Side-chain replacements in a minibinder against a WXG100 protein

The starting design is a 71-residue minibinder that lays two helices against a largely helical WXG100 family type VII secretion target from Planctomycetota. All structures and outcomes here are computed predictions, untested by experiment.

Target: MHFQMDVTPAVSPPAAAPAAVPDPNAETNALLRQLLEVQREHLAYMRAVHDANARWRAFVARWQEEFPELAASCREAVPLLERSYGALIAELGEYLRQQGAGALDNDFSLQEFLDRFGMRLAQLGTILNLVAPLAEAAGSQGEAS

Starting design: DSEEEREERIIERLEERFDRENFRLGEQLLELARGDEDRDVIIEQYEIVVDNARRQFRPIIRRILREIRDN

Here is the predicted structure of the unmutated complex.
């Protein structure tokens, strides 16, 4: 109570832990929680892919018993699909060279490109990615047998 | 950079078309299913295959766009 001369001192208060000051332990804990969540999501994704591949291989094994020519047909198709995909890429390159620098820069040119090449580009790439592993499964099956 | 933004918009449009065309192909492949369990396995694998094909698709398109720009 005494000493009205206790003016608010110019002495800076020490670093108190007020609500406005970031808490290093709280920040560290938040970063650790973020890291753990990212790791859990990554592991869940990797497990899902691994499990899907295992289910697929089991399905293919059953399917090959029912369709014994499946793997051989896929082996024959792969080089044909690869050649067709390469020819498509070459056709795309030639088309775009003929159209020039602005070929895909506007909506009309992009839509024309999509109408001309979109289905073939999408489907050949997908079909090759579907068929190639089946062709390889036949090679692995032959080795395991 | 507005050129990079334009390229990303083009890739997005191509991926939307890619997804539509591959949805239709997926419907055709489901005719190989012999039951509900087989349909689930086929759908699951097909989504992985399409994702792989899309990942291959992107670099091809970026190379084409770069070739157009440089010519």
């Amino acid at each position: 109570m005494h000493f009205q001369m206790d003016v608010t001192p110019a002495v800076s208060p020490p670093a108190a832990a007020p609500a406005a000051v970031p808490d290093p332990n709280a920040e560290t804990n938040a970063l650790l929680r973020q890291l753990l969540e990212v790791q859990r999501e990554h592991l869940a994704y990797m497990r899902a892919v691994h499990d899907a591949n295992a289910r697929w291989r089991a399905f293919v094994a059953r399917w090959q018993e029912e369709f014994p020519e499946l793997a051989a047909s896929c082996r024959e198709a792969v080089p044909l699909l690869e050649r067709s995909y390469g020819a498509l890429i070459a056709e795309l390159g030639e088309y775009l060279r003929q159209q020039g620098a602005g070929a895909l820069d506007n909506d009309f040119s992009l839509q024309e490109f999509l109408d001309r090449f979109g289905m073939r580009l999408a489907q050949l790439g997908t079909i090759l990615n579907l068929v190639a592993p089946l062709a390889e499964a036949a090679g692995s099956q032959g080795e395991a047998s | 950079d507005s050129e990079e933004e334009r390229e990303e918009r083009i890739i997005e449009r191509l991926e939307e078309r890619f997804d539509r065309e591959n949805f239709r192909l997926g419907e055709q492949l489901l005719e190989l299913a012999r039951g509900d369990e087989d349909r689930d396995v086929i759908i699951e694998q097909y989504e992985i295959v399409v994702d792989n094909a899309r990942r291959q698709f992107r670099p091809i398109i970026r190379r084409i766009l770069r070739e157009i720009r440089d010519n």

The binder's first helix runs along the target from Leu104 to Leu130. Its second passes from target Trp56, across Thr126, to Leu96. Each variant is made from the best design so far and compared with it.

Binder Ile68, near the end of the second helix, rests on target Leu96 and Ala101. How does I68V rate as a change to binding?

Result: Beneficial, the prediction says, and it is carried forward. Valine keeps target Leu96 and trades Ala101 for Arg97 and Gly100, while binder Ala53 gains target Gly125. The shorter branched side chain may let the helix settle closer.

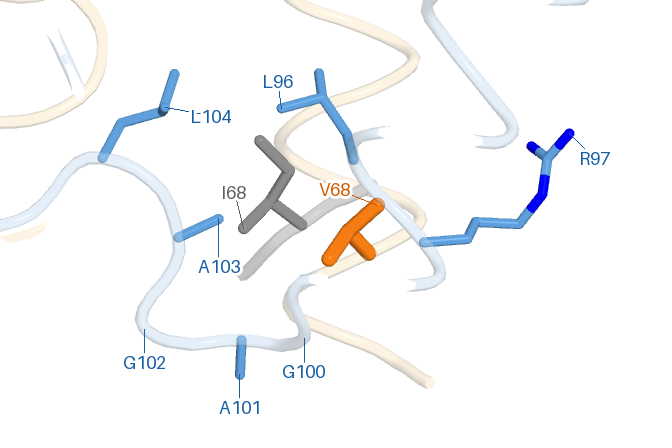
I68V near target Leu96, Arg97, Gly100 and Ala101, with the old side chain gray, the new one orange and target residues blue. In every panel, a dashed line is a polar contact in that particular model; the text follows the consensus of the predictions, so the two can differ.

Binder Glu44, in the second helix, touches target Ala52 and forms a salt bridge with Arg55. Does E44L undermine what the design does well?

Result: No, predicted binding keeps pace, and Glu44 stays. Leucine loses the salt bridge and only grazes target Ala52, suggesting that this charge pair contributes little.

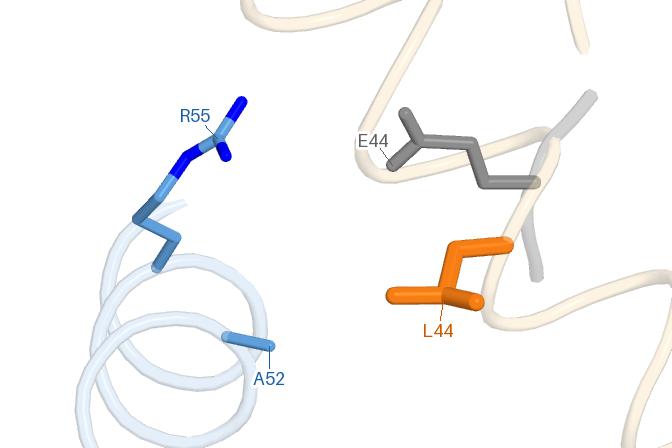
E44L beside target Ala52 and Arg55.

Binder Val49, in the second helix, sits against target Thr126, Asn129 and Leu130. Can V49E be regarded as beneficial?

Result: No, it is predicted to be highly detrimental, and Val49 stays. The variant cannot be placed reliably on the target. Burying a carboxylate here probably costs hydration with no positive partner to compensate.

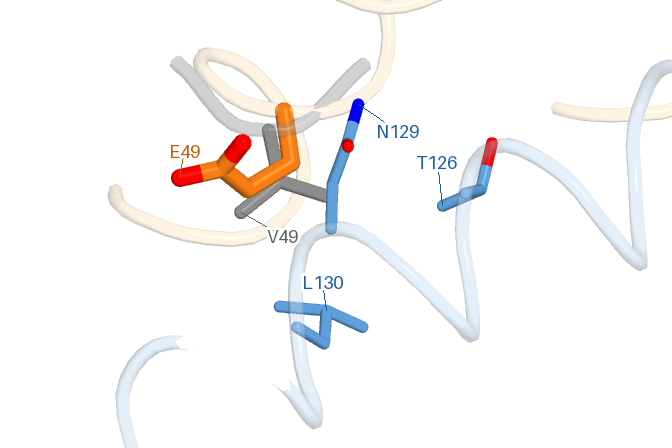
V49E with target Thr126, Asn129 and Leu130.

Binder Val68 contacts target Leu96, Arg97 and Gly100. Does V68G make a better or a worse binder?

Result: A far worse one in the prediction, with no dependable bound arrangement, so Val68 stays. Glycine removes the nonpolar side chain and tends to loosen helices; either could unseat this end.

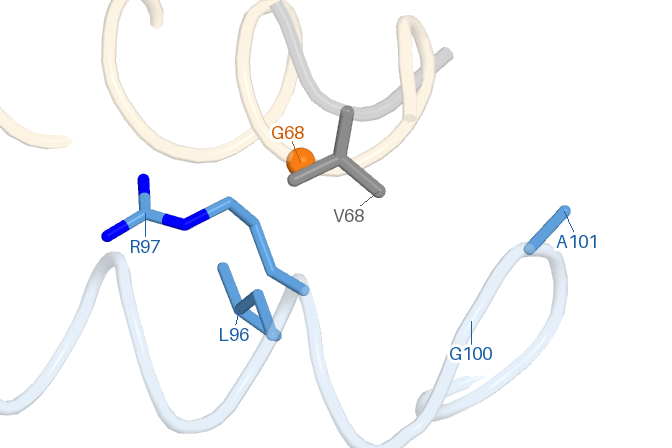
V68G with target Leu96, Arg97, Gly100 and Ala101.

Binder Gln45, in the second helix, lies against target Trp56. What is the binding outcome of Q45L?

Result: Predicted binding is severely impaired, and Gln45 stays. No reliable complex emerges to show why. Leucine's branched shape may fit poorly against the tryptophan, or the polar amide may be needed.

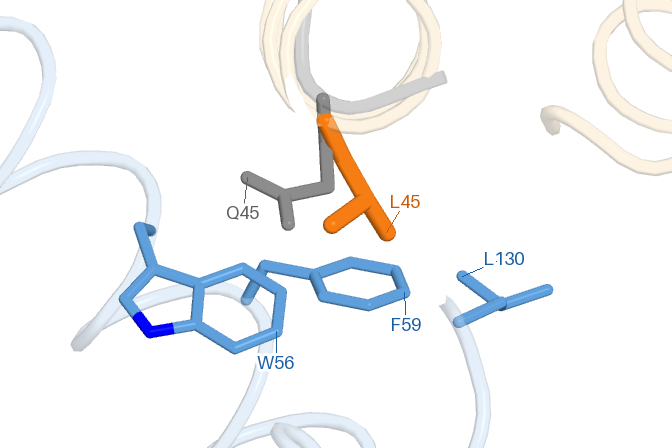
Q45L among target Trp56, Phe59 and Leu130.

Binder Asn52, midway along the second helix, only brushes target Asn129. Does N52R weaken the interaction?

Result: No, the modelled interaction tightens, and N52R is carried forward. Arginine lies against target Asn129, probably helped by its longer reach. Binder Ile48 gains target Val49 and binder Asp51 hydrogen-bonds to target Tyr45, although binder Ile42 leaves target Phe59.

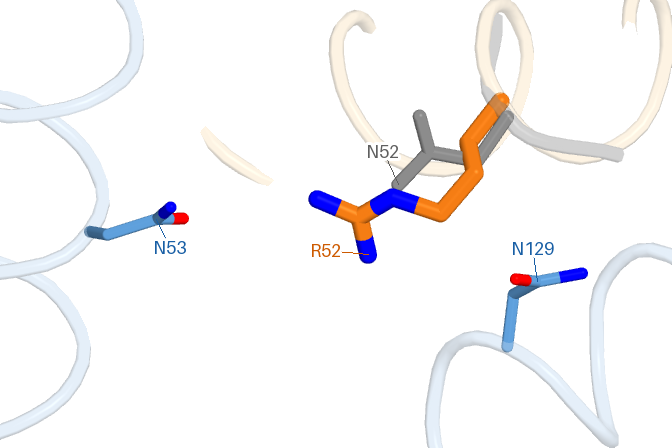
N52R near target Asn53 and Asn129.

Binder Arg52 now leans on target Asn129. How does R52K rate?

Result: Neutral for predicted binding, so Arg52 stays. Lysine also reaches target Asn129, though binder Leu25 and Ile48 lose their contacts with target Thr126 and Val49, respectively. A long, positive side chain seems sufficient, whichever group ends it.

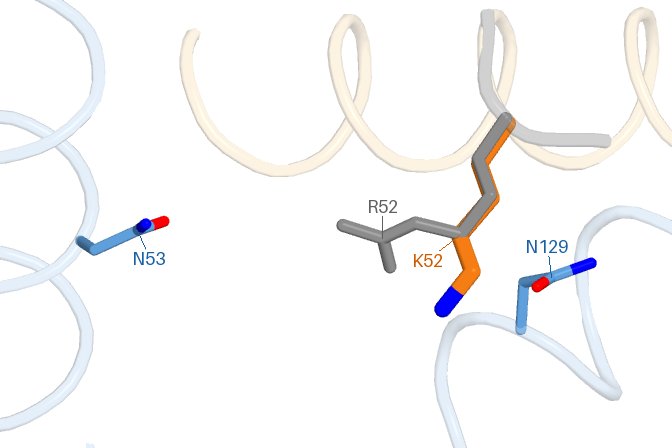
R52K near target Asn53 and Asn129.

Binder Arg69, at the end of the second helix, scarcely reaches target Ala101. Does R69N undermine the design?

Result: No, computed binding holds level, and Arg69 stays. Asparagine is just as marginal, which probably explains the tolerance. Contacts shift elsewhere, including binder Ile42 returning to target Phe59, without net benefit.

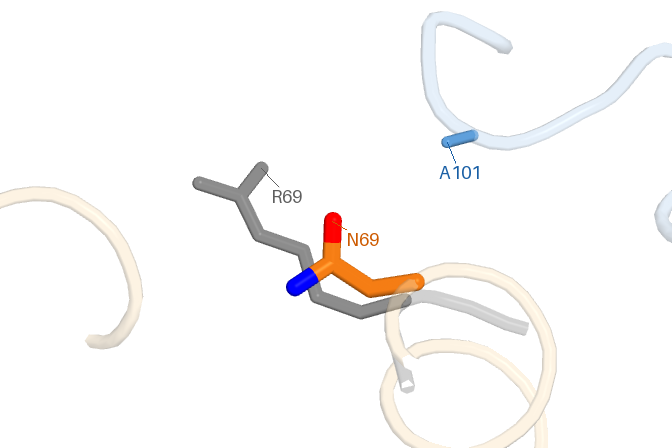
R69N beside target Ala101.

With Arg52 in place, binder Val49 still meets target Thr126, Asn129 and Leu130. Is V49E beneficial in this setting?

Result: No, it is again predicted to be very detrimental, and Val49 stays. No trustworthy placement is found. An arginine one helical turn away apparently cannot offset the cost of burying the charge.

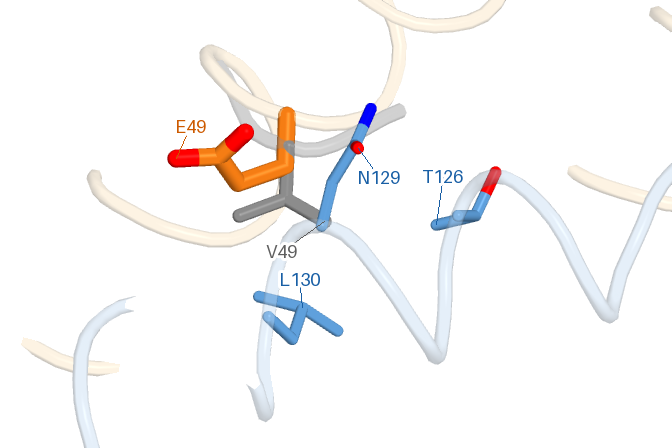
V49E against target Thr126, Asn129 and Leu130.

Binder Glu21, in the first helix, rests against target Met119 and Ala122. Does E21R give a better or a worse binder?

Result: A much worse predicted binder, so Glu21 stays. Arginine keeps target Met119 and hydrogen-bonds to Gln123, but leaves Ala122. Binder Leu14, Ile61 and Ile64 also lose target Leu121, Leu92 and Gly93, respectively. The larger side chain may shift the binder, costing more packing than a hydrogen bond repays.

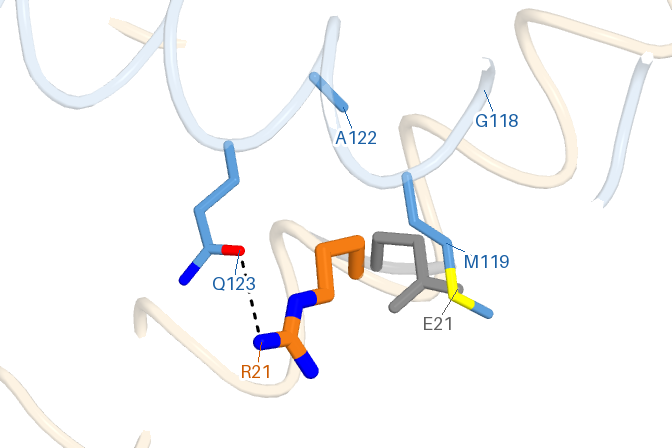
E21R with target Gly118, Met119, Ala122 and Gln123.

Binder Phe57, in the second helix, presses on target Leu121. How would you characterise the outcome of F57M?

Result: Improved binding is predicted, and F57M is carried forward. Methionine keeps target Leu121, while binder Leu25 loses target Thr126 and binder Asp51 loses its bond to target Tyr45. These contacts do not explain the gain, though a flexible chain may fit better than a rigid ring.

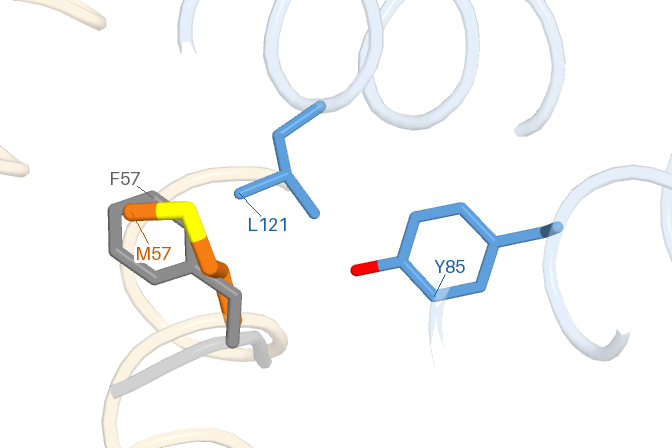
F57M beside target Tyr85 and Leu121.

Binder Ile42, early in the second helix, touches target Phe59. Does I42F weaken the interaction?

Result: No, the modelled interaction is essentially unaffected, and Ile42 stays. Phenylalanine finds no lasting target partner, while binder Leu25 regains target Thr126. The contact made by Ile42 appears dispensable.

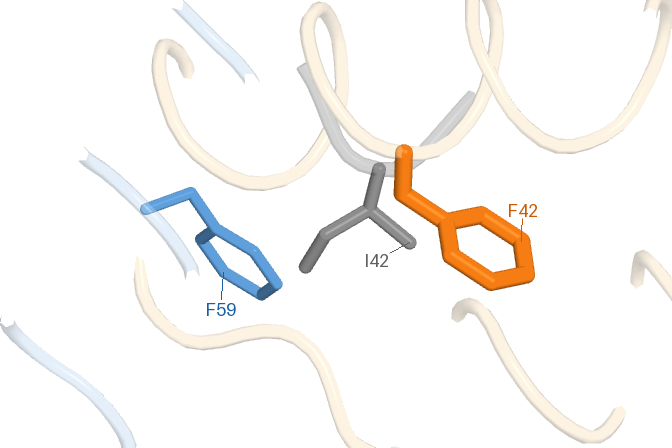
I42F beside target Phe59.

Binder Tyr46, in the second helix, sits on target Thr126. How does Y46F rate?

Result: Most likely neutral, by prediction, and Tyr46 stays. The ring still meets target Thr126, suggesting that the hydroxyl adds little. Binder Leu25 also reaches Thr126, and binder Arg34 pairs with target Glu66, with no evident advantage.

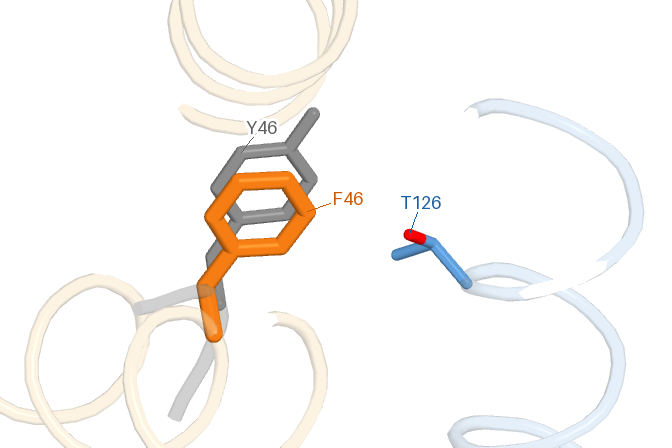
Y46F beside target Thr126.

Binder Leu14, in the first helix, nestles among target Phe113, Leu114 and Leu121. Does L14I undermine the design?

Result: No, predicted binding keeps pace, and Leu14 stays. Isoleucine holds target Phe113 and Leu114, but both it and binder Phe18 lose target Leu121. Gains elsewhere, including a hydrogen bond from binder Arg17 to the backbone of target Leu114, may compensate.

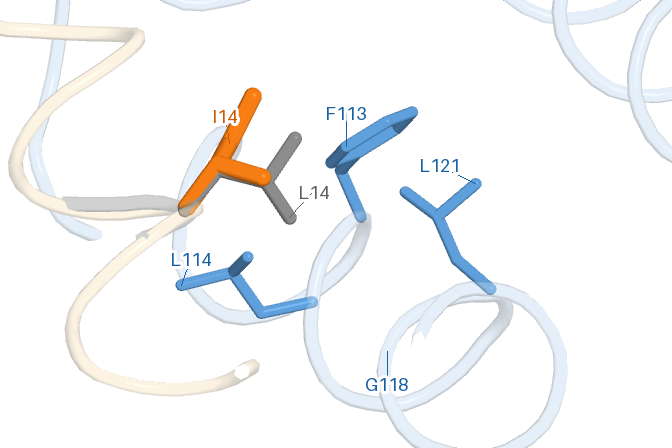
L14I among target Phe113, Leu114, Gly118 and Leu121.

Binder Asn22, in the first helix, touches target Ala122 and Thr126 and hydrogen-bonds to the latter. Can N22H be regarded as beneficial?

Result: No, the computed effect is strongly detrimental, and Asn22 stays. Histidine keeps those contacts and adds a bond to the backbone of target Ala122, but binder Phe18 and Tyr46 lose target Leu121 and Thr126, respectively. The bulkier ring may pry its neighbours away.

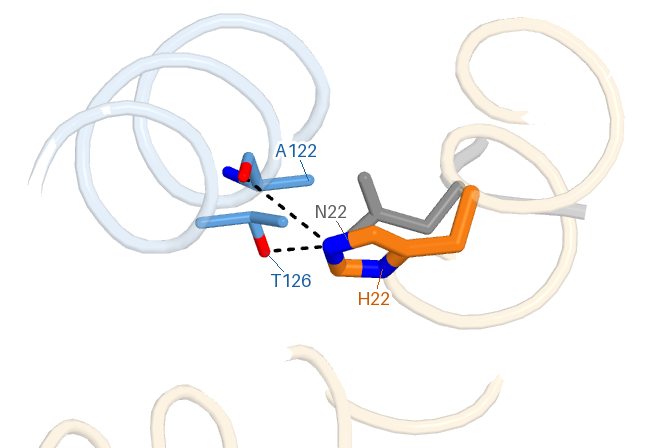
N22H with target Ala122 and Thr126.

Binder Glu21 now rests on target Met119 alone. Does E21F make a better or a worse binder?

Result: A far worse one by prediction, so Glu21 stays. Phenylalanine touches target Met119, Ala122 and Gln123, yet binder Phe18 and Asn22 lose target Leu121 and Ala122, respectively, and binder Arg6 loses its bond to the backbone of target Ala103. As with arginine, added bulk or the missing negative charge may disturb the first helix's seating.

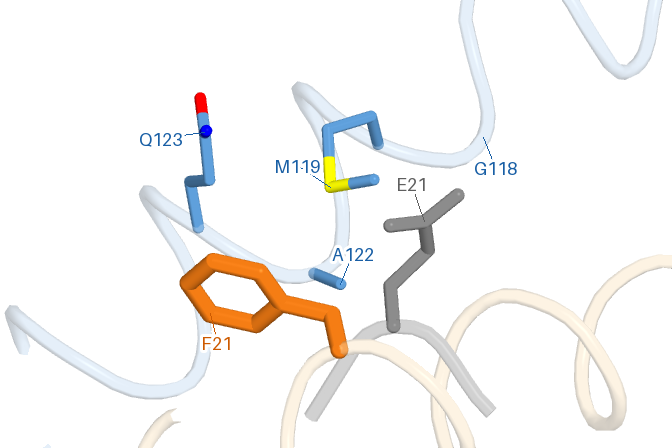
E21F with target Gly118, Met119, Ala122 and Gln123.

The best design overall carries I68V, N52R and F57M, and is predicted to bind far better than the start, with a confidently modelled interface.

Final design: DSEEEREERIIERLEERFDRENFRLGEQLLELARGDEDRDVIIEQYEIVVDRARRQMRPIIRRILREVRDN

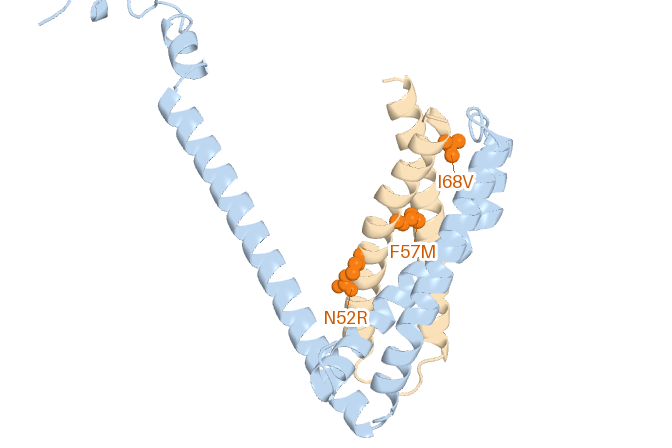
The final complex, with the target pale blue, the binder pale orange and the side chains changed by I68V, N52R and F57M as orange spheres.

Against this target, the predictions favor nonpolar side chains of fitting size on the binder's second helix: Val49 against target Thr126, Asn129 and Leu130, flexible Met57 against target Leu121, and compact Val68 against target Leu96. They also favor arginine or lysine at binder position 52, reaching target Asn129, and keeping binder Gln45 on target Trp56. On the first helix, they prefer Glu21 and Asn22 facing target Met119, Ala122 and Thr126, and accept leucine or isoleucine at position 14.

Binder positions 42, 44, 46 and 69 tolerate the replacements tried. The predictions argue against glutamate at 49, glycine at 68, leucine at 45, and bulkier residues at 21 or 22, where new local contacts come with lost packing elsewhere.